Minibinder variants against a Scopulibacillus SLAP domain-containing protein

Target sequence: MQQLLFHEKWEKALSKEDRILIEEIFHQSRGKEDLALQNIRVARNYQQDILASVLIENRTGKRVSLPFTLLYYEKSCKVAEYYFADYDLDVPPYTSMPWTFIFPADHVLNEPNLSEWHLELKKT

Starting binder, 82 residues: SSPLSITLDEAVEIIARHLEKYGGDEEAIRRAARRLARKYLDDPGGVFPLLFKVSLVFGAKSNEEAFELADDIRDELDRAAQ

Backbone model:
Amino acid sequence: MQQLLFHEKWEKALSKEDRILIEEIFHQSRGKEDLALQNIRVARNYQQDILASVLIENRTGKRVSLPFTLLYYEKSCKVAEYYFADYDLDVPPYTSMPWTFIFPADHVLNEPNLSEWHLELKKT
Amino acid sequence: SSPLSITLDEAVEIIARHLEKYGGDEEAIRRAARRLARKYLDDPGGVFPLLFKVSLVFGAKSNEEAFELADDIRDELDRAAQ
């Protein structure tokens, strides 16, 4: 049975509103994919980085961890790409976990409009 | 109130100094610092989620960095408010 888990630091950082939203996304998920990245929110910071928050849904019996490369798309346009290696990210089997992926501004290839976005795991 | 012996302006200065290390627009920094200071004075126990979000907005490069900055700001506010 899939479980929702928050990294220990997220427990302090979550507002009530954000916890409710994430719980809703988790309970309404109908995906069957081995690994899915469900959108929570996206924003830019003042350094022009892209902050993409997703619910990572691991539906396998194996742990999911870094490193990996993510692609940030808006529709069919690749807007950003980054190799993530330095987060303390470890998603247990059959576990969904929220996470914010920060794409540095110098890895943003096209101007984002922050709509119709998704993350993809880069194939090797 | 006796538990919080800090003014809005004092809280704003503490927060702004921490956010300034990322550079950026001074007006945006002061606006965010004022919002955070008001939240702290109104609800000091509930300010941390907003501190964390603002840390990400201003340029923290990881969740861990944003958490650390939010902790540092909260600790300094608490010490100043004693």
């Amino acid at each position: 049975m899939q479980q929702l888990l928050f990294h220990e630091k997220w427990e302090k950082a979550l507002s009530k509103e954000d916890r409710i939203l994430i719980e809703e996304i988790f309970h309404q998920s109908r995906g069957k994919e081995d690994l899915a990245l469900q959108n929570i929110r996206v924003a830019r910071n003042y350094q022009q980085d892209i902050l993409a928050s997703v619910l990572i849904e691991n539906r396998t019996g194996k742990r999911v961890s870094l490193p990996f490369t993510l692609l940030y798309y808006e529709k069919s346009c690749k807007v950003a790409e980054y190799y993530f290696a330095d987060y303390d990210l470890d998603v247990p089997p059959y576990t969904s976990m929220p996470w914010t992926f920060i794409f540095p501004a110098d890895h943003v290839l096209n101007e984002p409009n922050l709509s119709e976005w998704h993350l993809e795991l880069k194939k090797t | 109130s006796s538990p919080l012996s800090i003014t809005l302006d004092e809280a704003v200065e503490i927060i702004a100094r921490h956010l300034e290390k990322y550079g950026g627009d001074e007006e945006a920094i002061r606006r965010a610092a004022r919002r955070l200071a008001r939240k702290y004075l109104d609800d000091p126990g509930g300010v941390f989620p907003l501190l964390f979000k603002v840390s990400l907005v201003f340029g923290a490069k990881s969740n861990e960095e944003a958490f650390e900055l939010a902790d540092d700001i909260r600790d300094e506010l608490d010490r100043a408010a004693q």

The target site comprises a helix bearing Lys9, Trp10, Lys12 and Ala13, strand residues including Asn45, Leu51, Trp99 and Thr100, and loops carrying Tyr46, Gln47, Tyr87 and Asp88. All structures and binding effects here, however plausible, are computed rather than measured. Each variant is built on the incumbent, the best design so far. Replaced residues belong to the binder, and the partners they touch belong to the target.

Glu64Asp shortens a helix 4 residue that hydrogen-bonds to the backbone of target Asp88. When introduced into this binder, it improves predicted binding and is kept. Asp64 forms a salt bridge with Lys9 instead, perhaps because the shorter side chain positions its charge better.

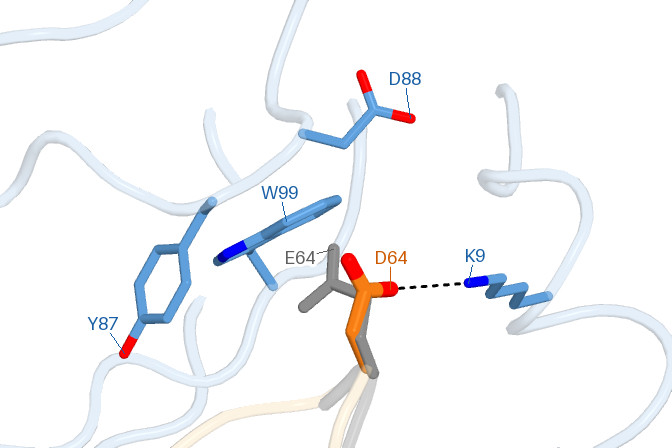
Glu64Asp near target Lys9, Tyr87, Asp88 and Trp99, with the old side chain gray, the new one orange and target residues blue. Throughout, dashed lines are the polar contacts of just the one model drawn; the description keeps to bonds found in a majority of the models.

Val57Met and Phe58Val alter helix 3 residues that pack on target Tyr46 and make backbone hydrogen bonds to Tyr46 and Gln47, respectively. When they enter the incumbent, modelled binding improves, and both stay. Those contacts persist, and the longer methionine also reaches Asn45, which may explain the pair's gain.

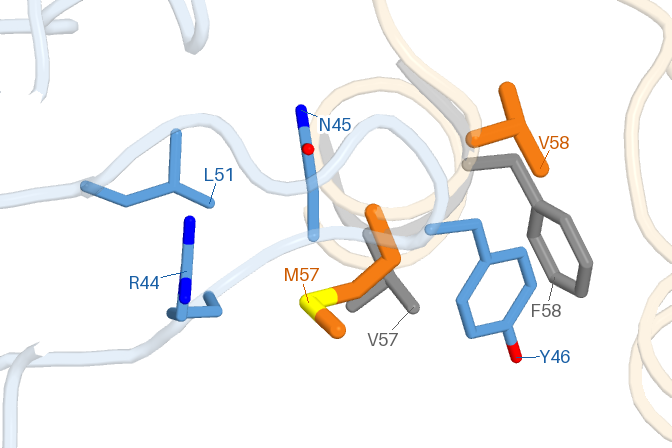
Val57Met and Phe58Val beside target Arg44, Asn45, Tyr46 and Leu51.

Phe52His, Ala60Glu and Asn63Leu replace a ring on target Ala13, a loop residue grazing Ile102 and a hydrogen bond to the Thr100 backbone. They yield a binder predicted to grip far less firmly. The complex cannot be modelled reliably, so the cause is unresolved.

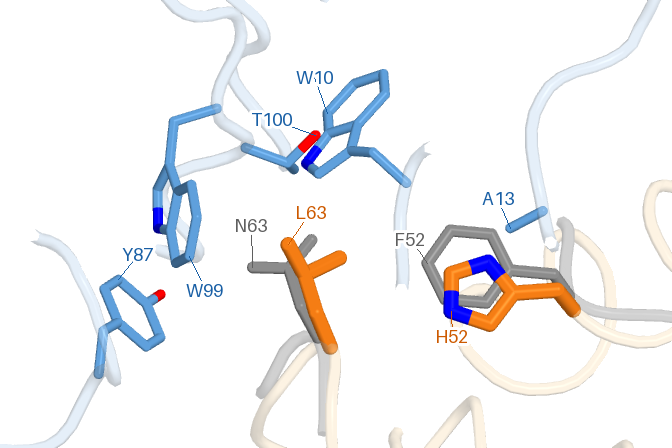
Asn63Leu and Phe52His with target Trp10, Ala13, Tyr87, Trp99 and Thr100.

Next come Gly23Val, in a loop skimming target Gln47, Ala28Lys, in helix 2 against Tyr46, and Phe52Leu, over Ala13. Computed binding is far weaker than the incumbent's. Val23 and Lys28 both touch Tyr46, but binder Met57 no longer packs there. Leu52 still meets Ala13. Crowding around Tyr46 or loss of the aromatic ring could be responsible.

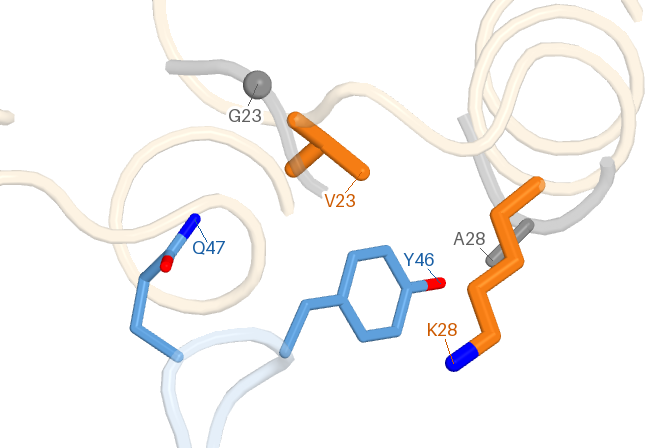
Gly23Val and Ala28Lys beside target Tyr46 and Gln47.

Lys53Asn and Leu56Thr change helix 3 residues that form a salt bridge with target Asp18 and a backbone hydrogen bond to Asn45. Together they severely impair predicted binding. Asn53 has no stable partner, and binder Asn63 loses its bond to Thr100. Thr56 keeps the backbone bond but may be too small and polar for the surface near target Leu51.

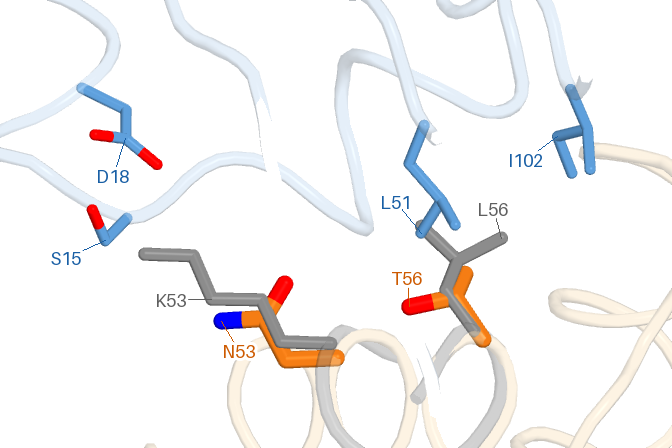
Leu56Thr and Lys53Asn with target Ser15, Asp18, Leu51 and Ile102.

Phe48Tyr modifies a ring lying on target Lys12 and Ala13, while Glu68Asp shortens a residue with no lasting contact. With both introduced, modelled binding improves, making this the incumbent. Tyr48 packs as before, but binder Asn63 gains Trp10 and Trp99, and binder Phe67 trades Lys12 for Trp10. The benefit may come indirectly, from helix 4 settling differently.

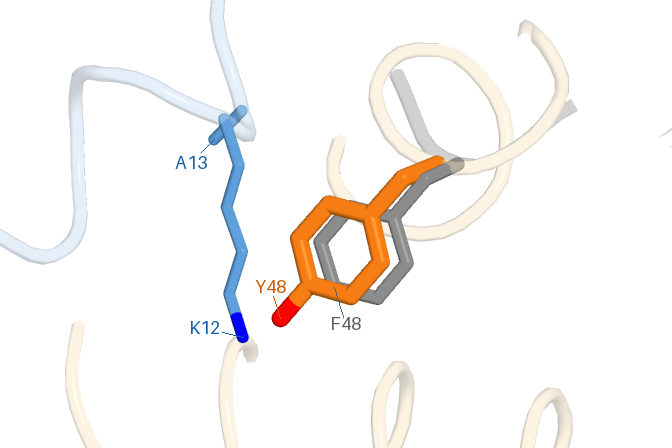
Phe48Tyr against target Lys12 and Ala13.

Gly24Val, Ala28His and Asn63Pro replace a free loop residue, a contact with target Tyr46, and an asparagine engaging Trp10, Trp99 and Thr100. The resulting binder is expected to grip more firmly, and all three carry forward. Val24 and His28 flank Tyr46, while Pro63 packs on Tyr87, Trp99 and Thr100. Binder Phe52 gains Trp10 and Asp64 engages Asp88, though Lys53 leaves Asp18. Broader nonpolar packing probably outweighs the lost polar bonds.

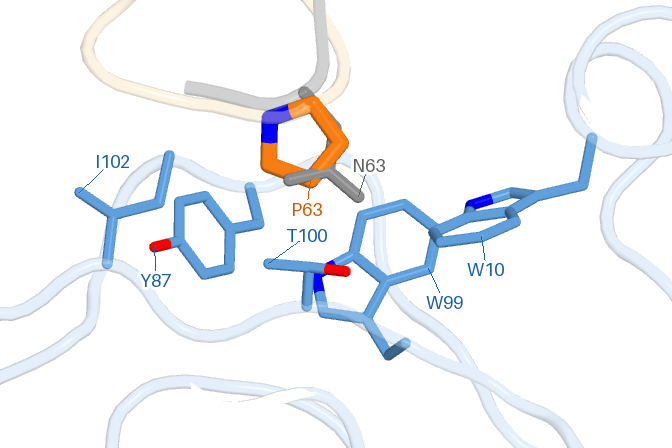
Asn63Pro among target Trp10, Tyr87, Trp99, Thr100 and Ile102.

Leu56Ile, Ala60Ser and Asp64Tyr alter residues bonded to the target at Asn45, grazing Ile102 and lying against Asp88, respectively. This variant's predicted binding is on par with the incumbent's, which stays. Ile56 packs on Leu51, and Ser60 remains peripheral. Tyr64 keeps the Asp88 backbone bond and reaches His7, Tyr87 and Trp99, but binder Pro63 loses Tyr87, so gains and losses may cancel.

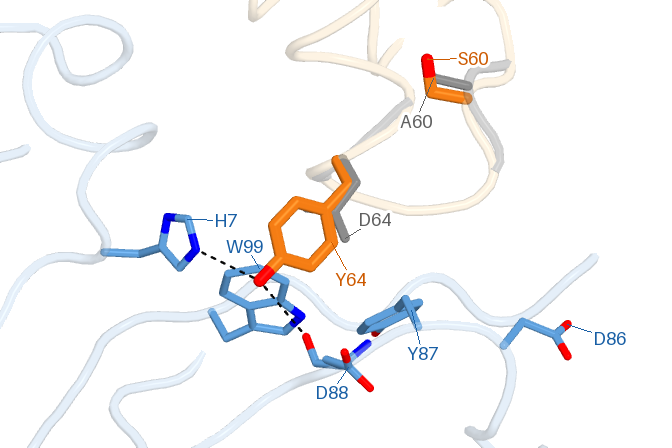
Asp64Tyr and Ala60Ser with target His7, Asp86, Tyr87, Asp88 and Trp99.

Leu56Pro and Val58Leu change the residues whose backbones bond to target Asn45 and Gln47. In this binder they greatly impair computed binding. Both bonds survive, but binder Met57 stops packing on Tyr46. Proline may distort helix 3, besides removing leucine's bulk.

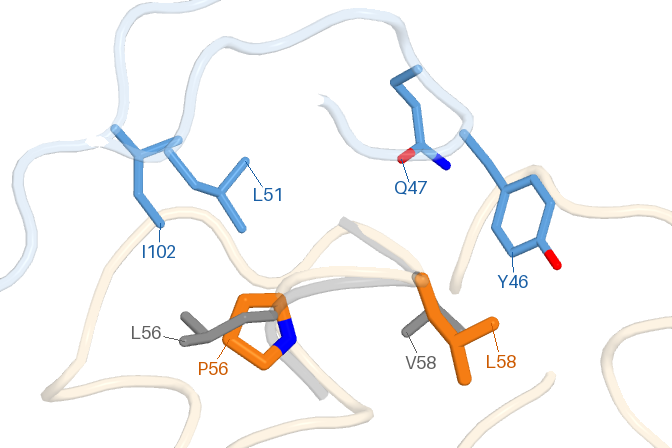
Leu56Pro and Val58Leu near target Tyr46, Gln47, Leu51 and Ile102.

Lys61Arg and Asp71Glu lengthen the salt-bridge partners of target Asp49 and Lys12. When they are introduced, predicted binding holds steady, and neither is kept. Glu71 retains its bridge, whereas Arg61 gives up Asp49 and only brushes Tyr87 and Ile102. The Asp49 bridge thus appears dispensable.

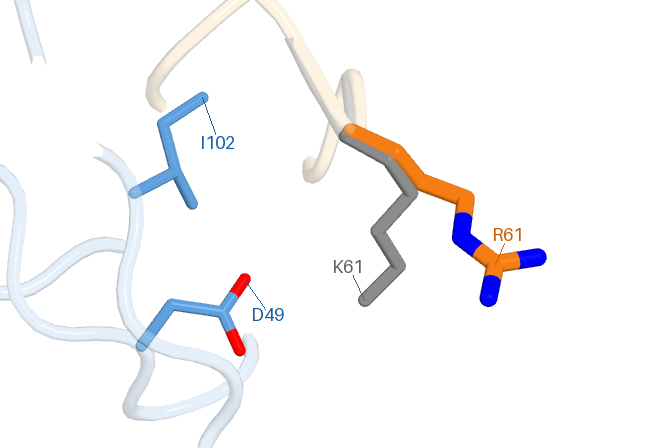
Lys61Arg near target Asp49 and Ile102.

Val24Thr, Lys61Met and Asp68Ala affect packing on target Tyr46, the Asp49 bridge and a glancing contact with Lys9. They yield a weaker modelled grip. Thr24 stays on Tyr46 and hydrogen-bonds to Gln47, while binder Tyr22 loses its own bond to Gln47. Met61 moves to Pro104, and Ala68 has no partner. Rearrangement around Gln47 is one possible cost.

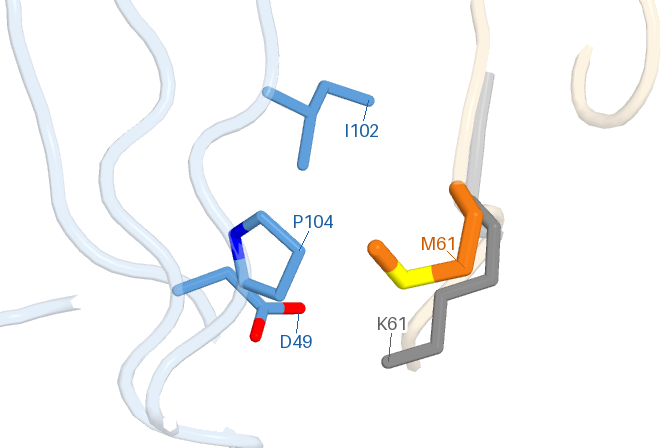
Lys61Met with target Asp49, Ile102 and Pro104.

Tyr48Phe, over target Lys12 and Ala13, is paired with Asp71Glu, opposite Lys12. Expected binding matches the incumbent's. Both residues keep their partners, although binder Phe52 leaves Trp10 and Asp64 leaves Asp88. The tyrosine hydroxyl seems to matter little.

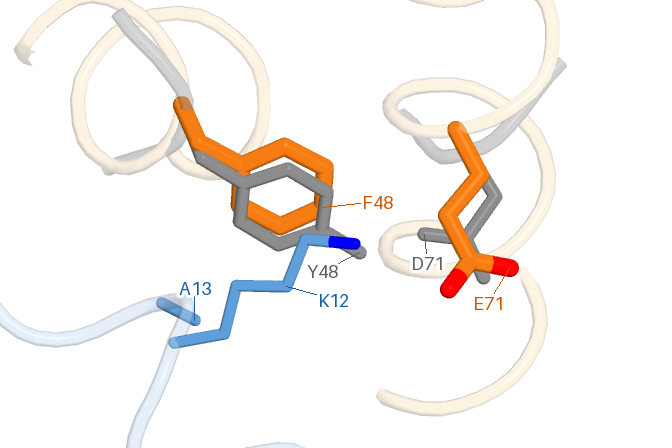
Tyr48Phe and Asp71Glu beside target Lys12 and Ala13.

Ala32Gly, at a helix 2 position off the interface, accompanies Lys61Arg, at the bridge to target Asp49. They have no appreciable effect on predicted binding. Gly32 makes no contact, and Arg61 again lets go of Asp49, apparently at little cost.

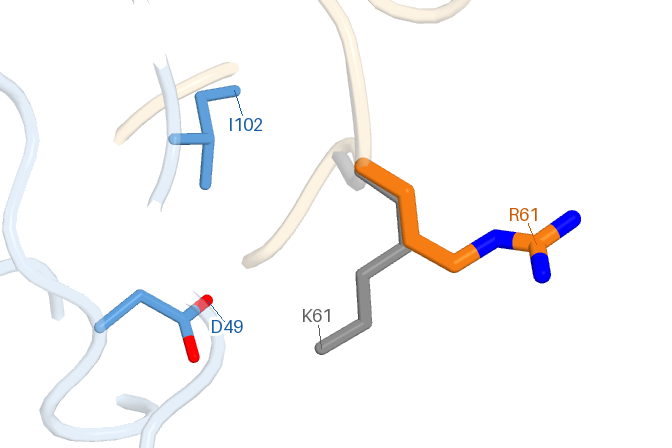
Lys61Arg alongside target Asp49 and Ile102.

Tyr48Phe, on target Lys12 and Ala13, now joins Phe67Trp, which enlarges a ring touching Lys9, Trp10 and Ala13. Modelled binding holds steady. Phe48 keeps its contacts. Trp67 packs on Lys9 and hydrogen-bonds to its backbone, perhaps compensating for the lost contacts with Trp10 and Ala13.

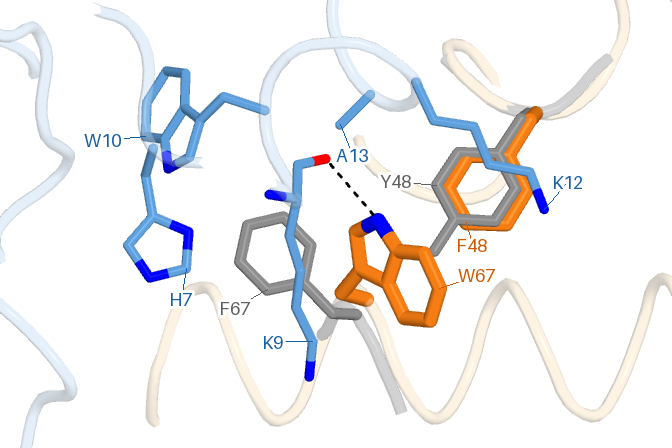
Phe67Trp and Tyr48Phe with target His7, Lys9, Trp10, Lys12 and Ala13.

Phe52His, Leu56Asp and Ser62Ile replace residues that meet the target at Trp10 and Ala13, at Asn45, and at Tyr87. The predicted grip is far weaker, and no dependable pose emerges. A polar ring and a charge facing largely nonpolar surface are plausible causes.

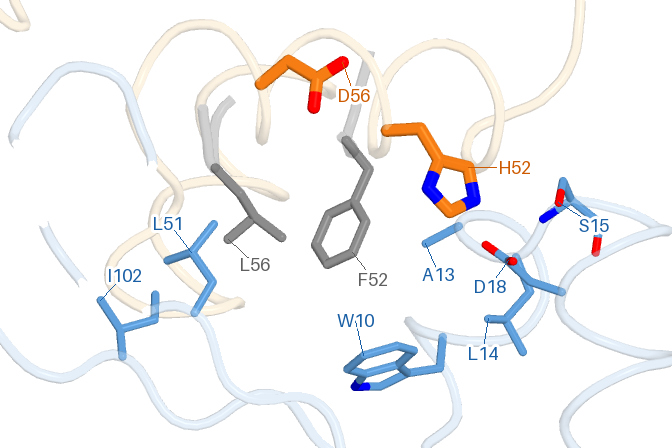
Phe52His and Leu56Asp laid onto the incumbent's pose, near target Trp10, Ala13, Leu51 and Ile102.

Tyr48Phe, Val58Arg and Asp68Leu alter contacts with target Lys12 and Ala13, with Tyr46 and Gln47, and marginally with Lys9. Computed binding falls far below the incumbent's. The binder shifts, leaving Phe48 and Leu68 without partners and Arg58 only grazing Tyr46, while binder His28 and Met57 no longer pack on that ring. Since Phe48 is tolerated elsewhere, the long, charged arginine is a likelier cause.

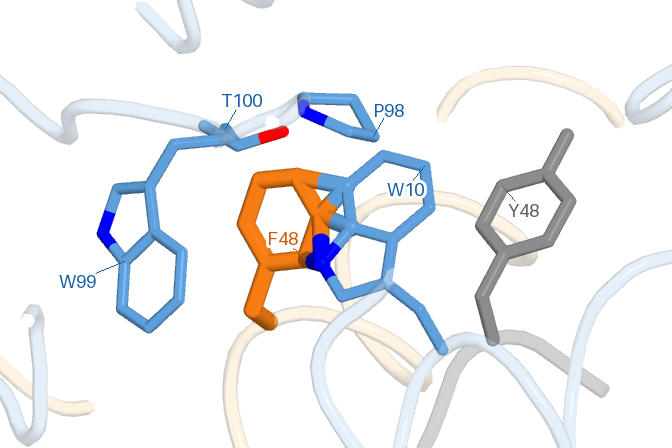
Tyr48Phe, with the old binder laid onto the new pose, near target Trp10, Pro98, Trp99 and Thr100.

Asp71Glu, on its own, lengthens the partner of target Lys12. It leaves predicted binding essentially unchanged. The bridge persists, presumably because the flexible lysine accommodates either acid, and binder Lys53 regains Asp18 without evident benefit.

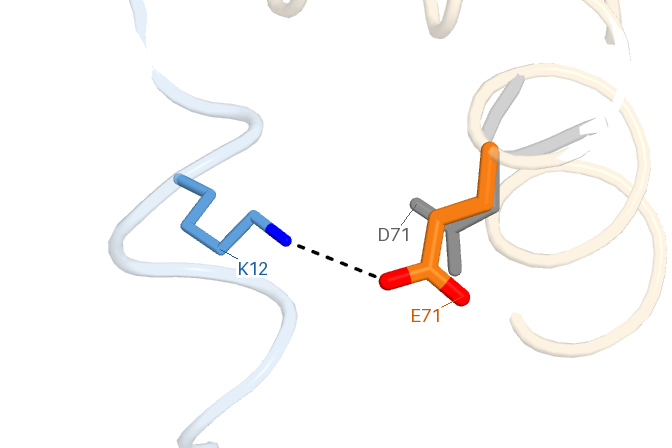
Asp71Glu opposite target Lys12.

Pro49Gly and Leu56Ala shrink helix 3 residues that rest on target Ala13, Leu14 and Ser15 and bond to Asn45. When they are introduced, modelled binding declines steeply. Ala56 keeps its backbone bond, but Gly49 hardly reaches Ala13, and binder Phe52 and Phe67 lose Trp10 and Ala13, respectively. The interface is probably underfilled.

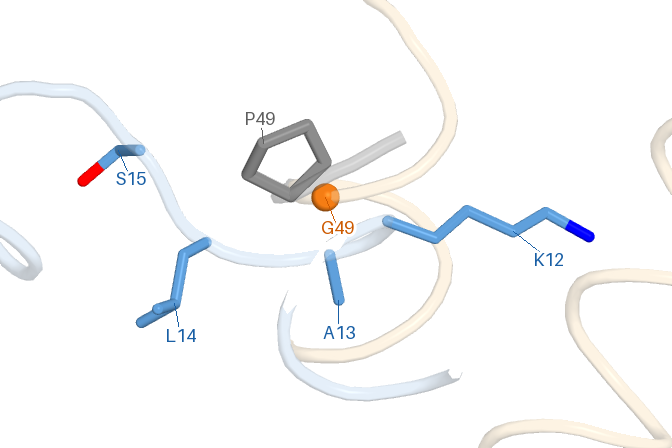
Pro49Gly beside target Lys12, Ala13, Leu14 and Ser15.

Pro49Phe and Asp71Pro replace the proline on target Ala13, Leu14 and Ser15 and the acid paired with Lys12. They give a far weaker predicted grip. Phe49 misses Leu14 and the salt bridge disappears, while binder Tyr48 loses Ala13 and Phe52 loses Trp10. The larger ring may prop the surfaces apart, and proline may disrupt helix 4.

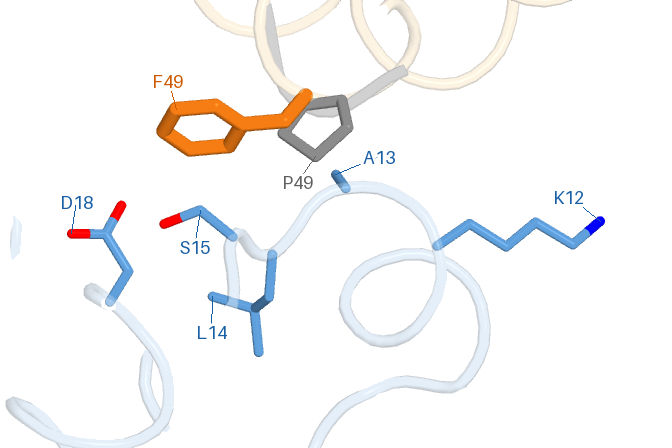
Pro49Phe near target Lys12, Ala13, Leu14, Ser15 and Asp18.

The best design overall carries Gly24Val, Ala28His, Phe48Tyr, Val57Met, Phe58Val, Asn63Pro, Glu64Asp and Glu68Asp. It is predicted to bind far better than the start, with a confidently modelled interface.

Final binder: SSPLSITLDEAVEIIARHLEKYGVDEEHIRRAARRLARKYLDDPGGVYPLLFKVSLMVGAKSPDEAFDLADDIRDELDRAAQ

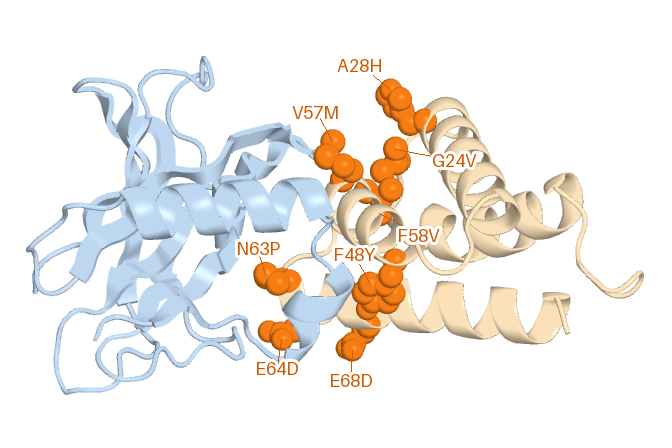
The final complex, with the target pale blue, the binder pale orange and side chains that differ from the start as orange spheres.

The predictions favor close packing on three target patches, though most replacements are tested in groups and individual roles are inferred. The helix around target Trp10 and Ala13 suits aromatic rings at binder positions 48, 52 and 67, a compact proline at 49, and either acid at 71 opposite Lys12. Target Tyr46 is well enclosed by binder Val24, His28, Met57 and Val58, supported by backbone hydrogen bonds to target Asn45, Tyr46 and Gln47, with leucine or isoleucine at binder position 56. Target Tyr87, Trp99 and Thr100 suit proline at binder position 63, next to aspartate or tyrosine at 64.

Salt bridges to target Asp18 and Asp49 look optional. The predictions argue against replacing binder Phe52 or Pro49, putting small, polar or proline residues at 56, arginine at 58 or proline at 71, and disturbing the packing around target Tyr46.